# Fitting a nanobody to nitrogen regulatory protein P-II

A phenylalanine sits in a loop of bacterial nitrogen regulatory protein P-II, its flat, greasy ring offering a binder something to lean on. This protein was the target for a 126-residue nanobody. All structures and binding effects here were computed, and none is an experimental finding.

Target: MTLPKHPRTLLVIIAEAALEKSLARDVRRLGAHGYTVYDVRGAGHSGIREGSWEADRSIEMKVICEAEVADRIAAHVLAEYGANFGLSLFFAAVDVLRPGKY

Starting nanobody: QVQLVESGGGLVQAGGSLRLSCAASGNLYDINIYGWYRQTPGSQRELVATIKIYRRTGAGNTNYVDSVKGRFTISGDNAKNTVYLQMSSLKPEDTAVYYCNLKDFDKDDGGIYDYWGQGTQVTVSS

Predicted structure:
Amino acid sequence: MTLPKHPRTLLVIIAEAALEKSLARDVRRLGAHGYTVYDVRGAGHSGIREGSWEADRSIEMKVICEAEVADRIAAHVLAEYGANFGLSLFFAAVDVLRPGKY
Amino acid sequence: QVQLVESGGGLVQAGGSLRLSCAASGNLYDINIYGWYRQTPGSQRELVATIKIYRRTGAGNTNYVDSVKGRFTISGDNAKNTVYLQMSSLKPEDTAVYYCNLKDFDKDDGGIYDYWGQGTQVTVSS
């Protein structure tokens, strides 16, 4: 059985937990239909490089959306928070089964 | 509303020391990022050092520009909402007006509120 797959972008944001409410607001405002958040614990390498990352409570936020939306979110998040907060972002190509939800 | 008051500037001979203070008055939110900047006439303000304080835990991360590493130390007293810049081994090129900056982050509304002090003169004579 071959499932009907539709390509989308997965944006992963690893950040200080203090950013959770603002990130959730930002991703929705910038065009995401939804997101998932996990509380995480990790070593001091999970944030922005050059020692700006604090080993306090962290979250991982996943956003599946169109590539253009993912880029817009990532650019905004880096510009708004990147200088002052622990933050790491990366992208992955994914397939979804229900494209209208992403 | 937050106000910043700097103190501790003055005249000192090369090789000497000064300690600058920056006291924040008013209610602070969740994460306080203090910076010391300096400026000479005709130039942009340049960052010198930062300390990022998490008010819940009192933890603070520091960062320095290369030209002051090993000579300057930024520290904070979270109970007094005050940060310090201990300046040692001062050089004539450290002469500038030193400004305190605070970026106060509200985790609930996502706002970063930016405040500046009026500056304090540091003069290092050769």

Numbering runs sequentially along each chain rather than following an antibody scheme. That phenylalanine, the target's F85, began in contact with the binder's I31, K52 and F105. Every replacement below was made in the binder, on the best design so far.

## 1. I33H/G111E

I33H/G111E was predicted to bind worse than the start. I33 in CDR1 had rested against the target's N84, while G111 in CDR3 had no lasting contact. The mutant could not be placed reliably, leaving the cause open.

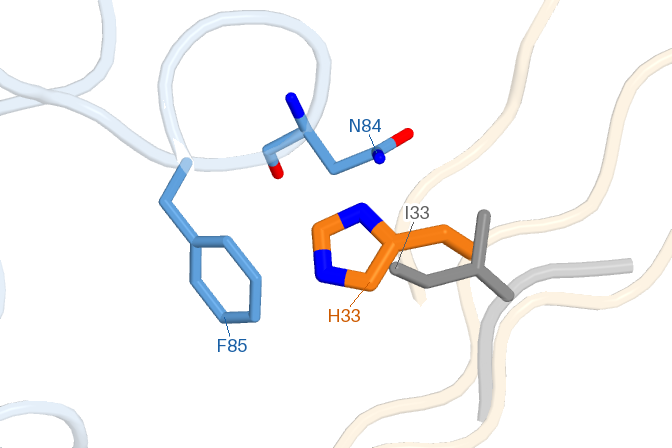
I33H beside target N84 and F85, with the old side chain gray, the new one orange and target residues blue. Here and below, any dashes link polar atoms that lie close in one sampled model; some don't hold up in repeat predictions, and the text doesn't count them.

## 2. T57E/A59Y

T57E/A59Y came out ahead in the prediction and was kept. Neither CDR2 position had held a steady contact. The longer E57 lay against the target's W53 and E54 and hydrogen-bonded to the backbone of target E54 and A55. Y59 found no partner, so glutamate's reach is the likelier explanation.

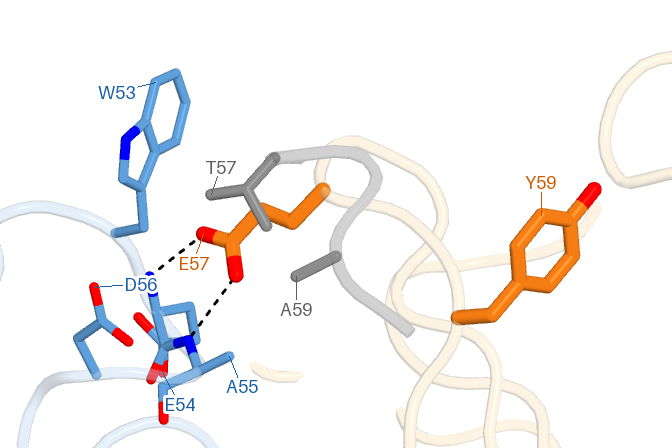
T57E/A59Y with target W53, E54 and A55.

## 3. K52F/E57I/F105W

This trio was predicted to be strongly deleterious, and gave no dependable pose. K52 in CDR2 had formed a salt bridge with target E16 and a hydrogen bond to N84's backbone. Phenylalanine can do neither, nor can isoleucine replace E57's side-chain hydrogen bonding. Tryptophan also added bulk where CDR3's F105 had met target L19, Y81 and F85.

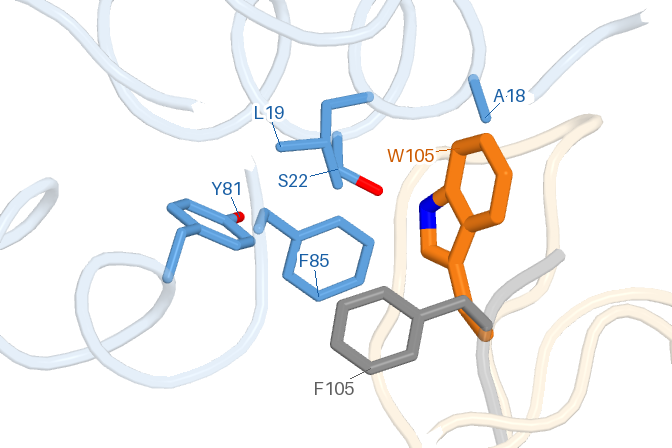
F105W laid onto the earlier pose, near target L19, Y81 and F85.

## 4. I31V/I112Y

The prediction put I31V/I112Y behind. V31 in CDR1 still touched target F85. In CDR3, I112 had leaned on target Y81, whereas tyrosine hydrogen-bonded to N84 and lay against N84 and F85. The pose shifted and the binder's K52 stopped packing against those two, so the larger ring may have competed for that space.

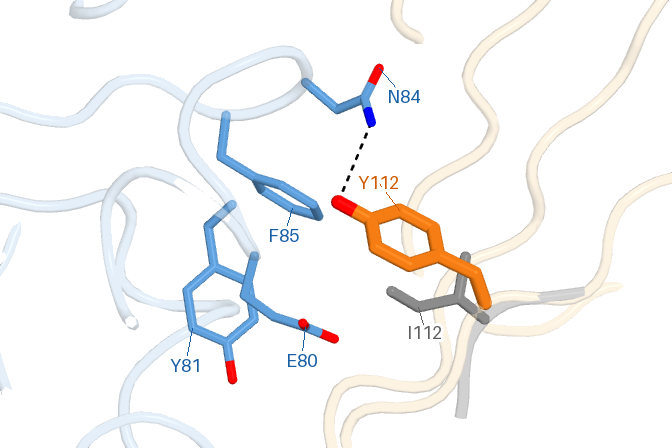
I112Y near target Y81, N84 and F85, with the old binder laid onto the new pose.

## 5. I31Y/Y54N/K107Y

I31Y/Y54N/K107Y was predicted to bind much worse, with no trustworthy placement. The binder's Y54 in CDR2 had hydrogen-bonded to target E16, a reach asparagine may lack. Rings also replaced I31, beside target F85, and CDR3's K107, beside target A18 and E54.

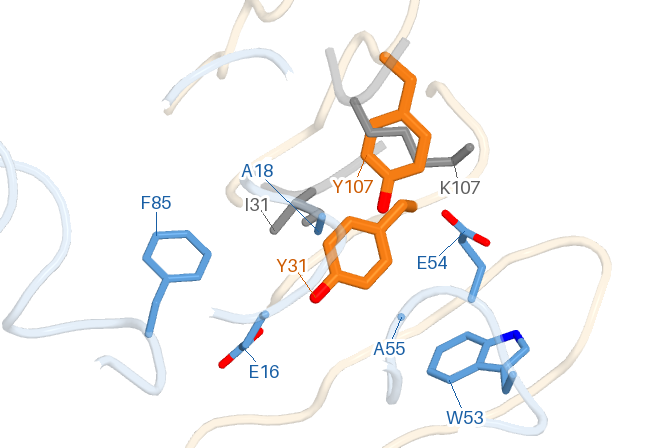
K107Y and I31Y with target A18, E54 and F85.

## 6. I31E/K52R/D108E

These replacements fell far behind in the prediction, and the pose was uncertain. I31E put a charge where a hydrocarbon had met target F85. K52R kept its charge but changed the shape of target E16's partner. D108 in CDR3 had only grazed target K21.

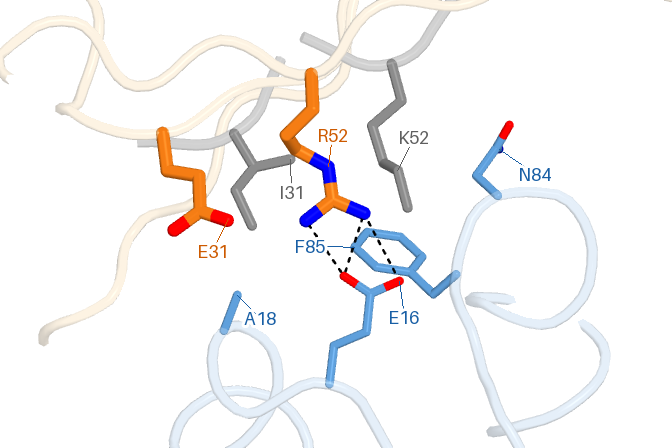
K52R and I31E with target E16, N84 and F85.

## 7. G110S/G111N

A large predicted loss followed G110S/G111N. G110 in CDR3 had hydrogen-bonded through its backbone to target S22. Serine bonded to both S22 and R25, while N111 lost glycine's faint touch on R25. The contacts hardly explain so large a drop, but glycine may allow a loop shape that other residues resist.

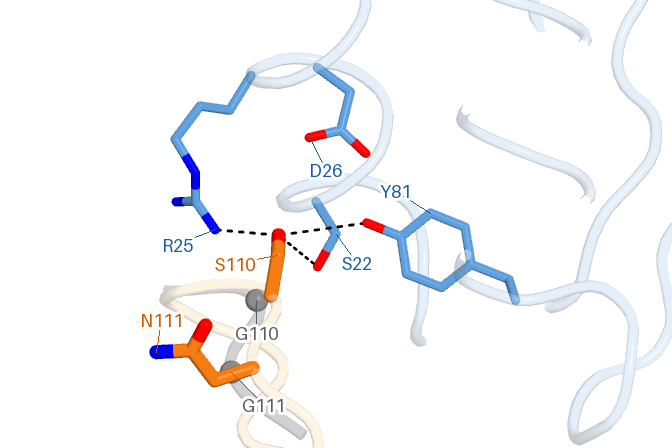
G110S/G111N near target S22 and R25, with the old binder laid onto the new pose.

## 8. I31V/F105L/G111D

I31V/F105L/G111D was predicted to be beneficial and became the best design so far. D111 turned a glancing contact with target R25 into a salt bridge. L105 kept target F85 but exchanged L19 and Y81 for A18, and V31 only brushed A18 and F85. The charge pair is a plausible source of the gain, though it was not tested alone.

As in mutants 4 and 7, the binder's T50 lost its hydrogen bond to N84 and K52 lost its packing, so those losses alone did not decide the outcome.

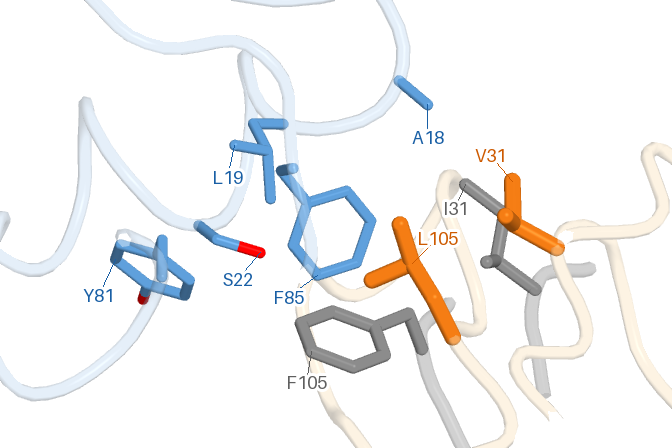
F105L and I31V with target A18, L19, Y81 and F85.

## 9. K103L/G110L

Predicted binding was much worse with K103L/G110L, and no reliable pose emerged. K103 in CDR3 had scarcely reached target N84. G110's backbone had been bonded to target S22 and R25, a close approach that may leave little room for leucine.

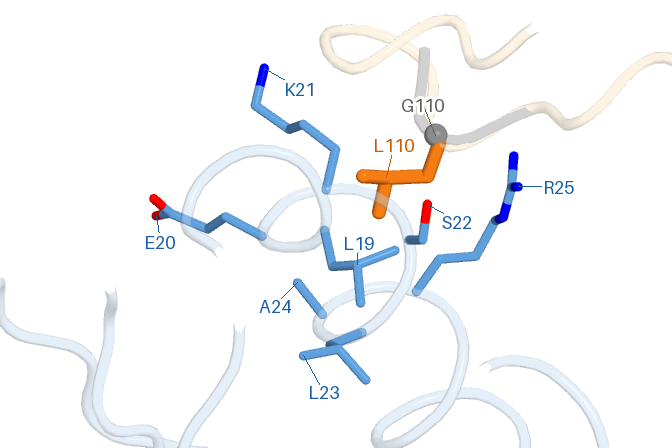
G110L laid onto the earlier pose, near target S22 and R25.

## 10. I33H/K52R/K107S

I33H/K52R/K107S came out far behind in the prediction. R52 kept lysine's bonds to target E16 and N84, and S107 still met A18. However, H33 lost isoleucine's contact with F85, as did the binder's L105, and E57 let go of target E54. Preserving the charge pair apparently could not preserve the surrounding fit.

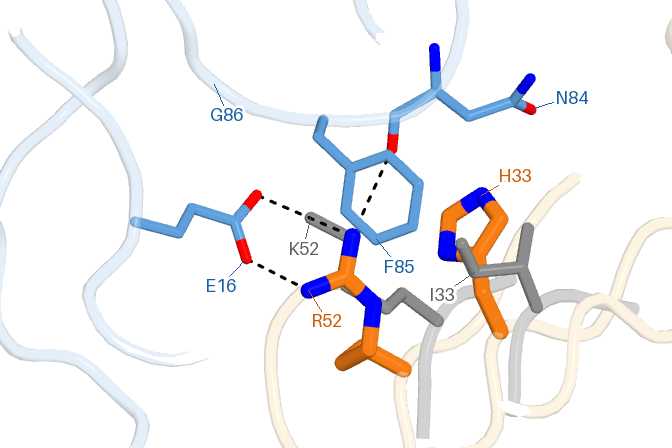
K52R and I33H with target E16, N84 and F85.

## 11. V31F/Y59A/G110L

This mutant was predicted to bind far worse and could not be positioned with confidence. V31 had made only light contacts and Y59 no steady ones. Leucine again replaced the glycine beside target S22 and R25, making it a suspect, although the bulkier F31 could also have interfered.

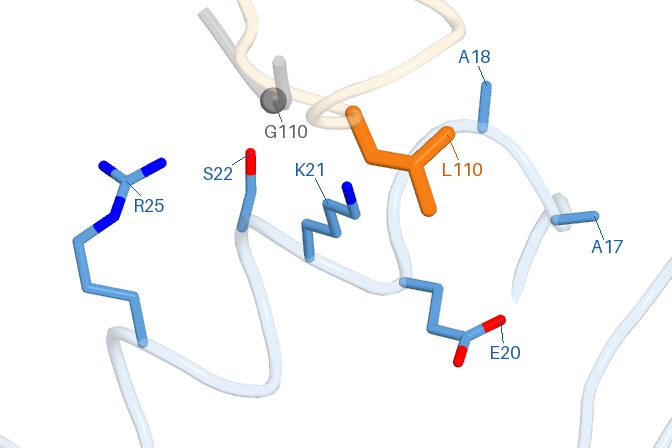
G110L with target K21, S22 and R25.

## 12. R56S/D109K

The prediction favored R56S/D109K, and both replacements were carried forward. R56 in CDR2 had no stable partner, and serine just grazed target E54. K109 in CDR3 kept aspartate's backbone hydrogen bond to target R25, which needs no particular side chain. The binder's Y54 gained packing against target A18 and E54, so the benefit may have been indirect.

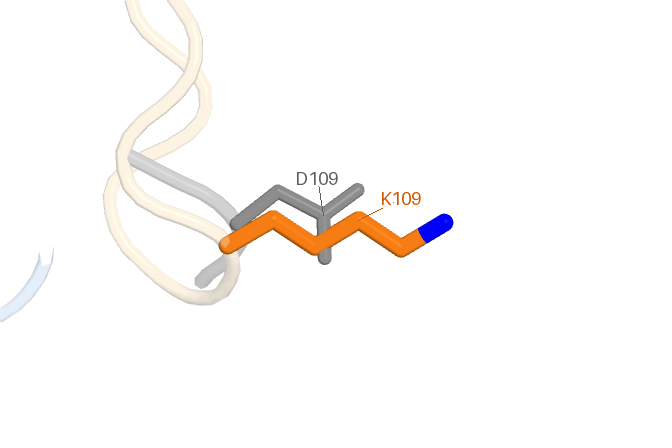
D109K, with no target residue close enough to be drawn.

## 13. I33L/Y54R

I33L/Y54R proved strongly deleterious in the prediction. R54 made a salt bridge with target E16 but gave up tyrosine's packing against target A18, E54 and A55. L33 kept target N84 and lost F85, and the binder's K52 lost its bond to N84's backbone. The new charge pair seemingly could not repay these losses.

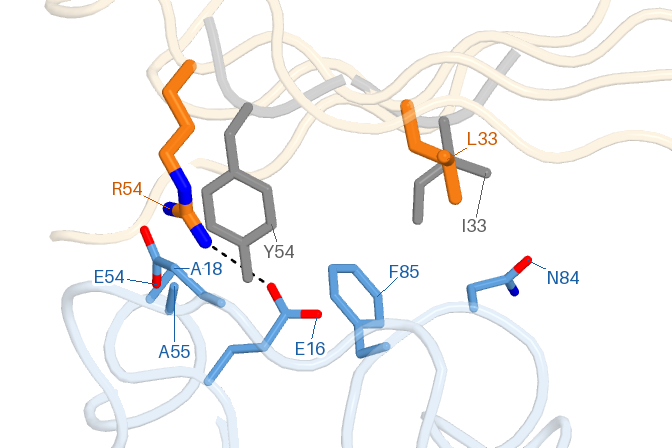
Y54R and I33L with target E16, A18, A55 and F85.

## 14. I33L/D111N

I33L/D111N was predicted to bind worse. Leucine again missed target F85, suggesting that isoleucine's branching suits this spot. Neutral N111 reduced the salt bridge with target R25 to a hydrogen bond. Either change could have contributed.

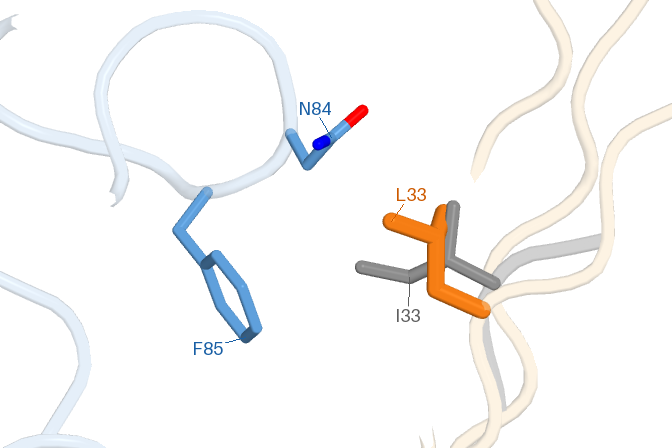
I33L with target N84 and F85.

## 15. Y54F/E57L

Y54F/E57L came out behind in the prediction. Lacking the hydroxyl, F54 lost the hydrogen bond to target E16 and touched only A55. L57 lay against target E54 and A55 but lost W53 and the bonds to the backbone. Greasy contact appeared a poor substitute for these polar anchors.

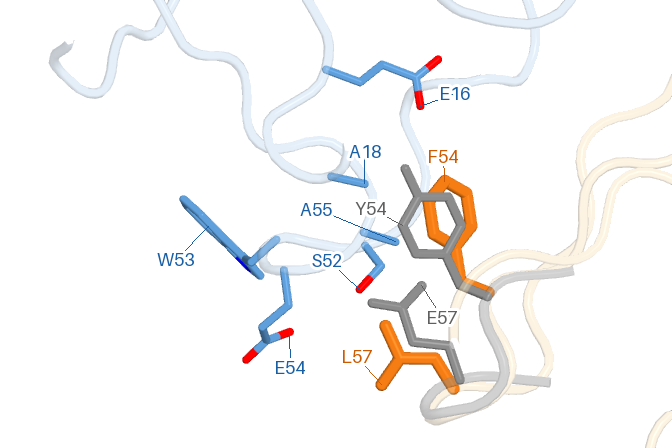
Y54F/E57L with target E16, W53, E54 and A55.

## 16. S56R/G110N

S56R/G110N was predicted to bind far worse. The restored R56 again had no steady contact. N110 left target S22 and R25 for A17, E20, K21 and the target's R57. The pose moved, and the binder's Y54 and K52 lost their hydrogen bonds to E16 and N84, respectively. The new contacts seem to have cost the established ones.

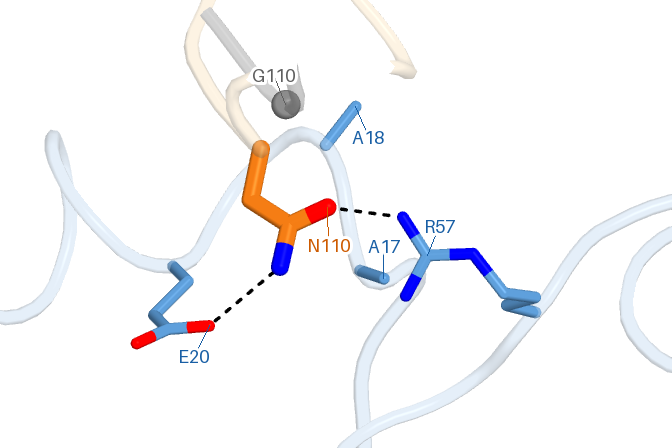
G110N near target A17, E20 and R57, with the old binder laid onto the new pose.

## 17. Y54I/L105F

The prediction placed Y54I/L105F far behind. F105 regained target L19 and Y81, but I54 held none of tyrosine's contacts. The pose shifted, and the binder's E57 lost its bonds to the target backbone. Since F105 had been compatible with those bonds earlier, the missing tyrosine is the likelier cause.

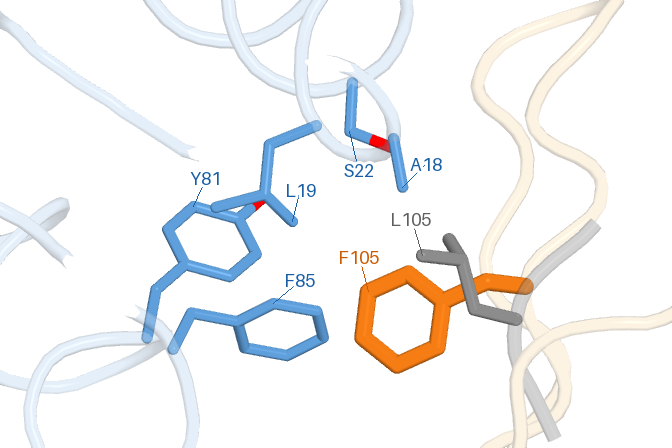
L105F with target L19, Y81 and F85.

## The resulting design

Mutant 12 was the best overall, carrying I31V/R56S/T57E/A59Y/F105L/D109K/G111D. It was predicted to bind far better than the start, with a confidently modelled interface.

Final nanobody: QVQLVESGGGLVQAGGSLRLSCAASGNLYDVNIYGWYRQTPGSQRELVATIKIYRSEGYGNTNYVDSVKGRFTISGDNAKNTVYLQMSSLKPEDTAVYYCNLKDLDKDKGDIYDYWGQGTQVTVSS

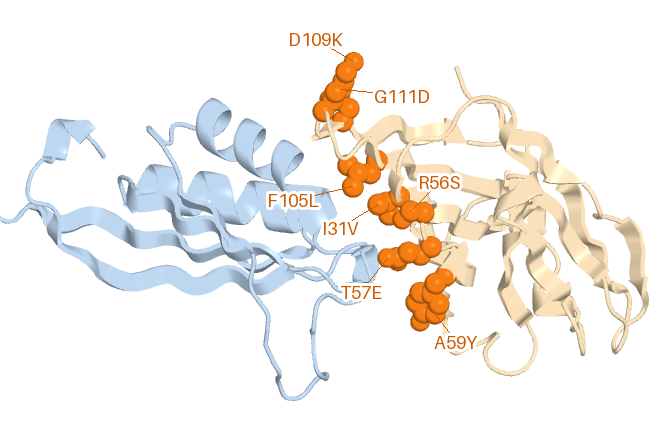
The final complex, with the target pale blue, the binder pale orange and side chains that differ from the start as orange spheres.

## What this target wants

The predictions favor polar anchors alongside compact hydrophobic contacts, though replacements always came in groups, so individual preferences are inferred.

In the binder's CDR2, they favor lysine at 52 for target E16 and the N84 backbone, and tyrosine at 54, whose hydroxyl reaches E16 while its ring packs. Glutamate at 57 suits target W53 and the backbone just after it.

Around target F85, they favor isoleucine at binder position 33 and leucine at 105, with isoleucine at 112 against target Y81. Facing target S22 and R25, they favor glycine at 110 and aspartate at 111, while 109 contributes through its backbone.

The changes to avoid are those that accompanied predicted losses: any side chain tried at 110, rings at 31 or 112, hydrophobic residues at 57, and substitutes for I33, K52 or Y54, even close chemical relatives.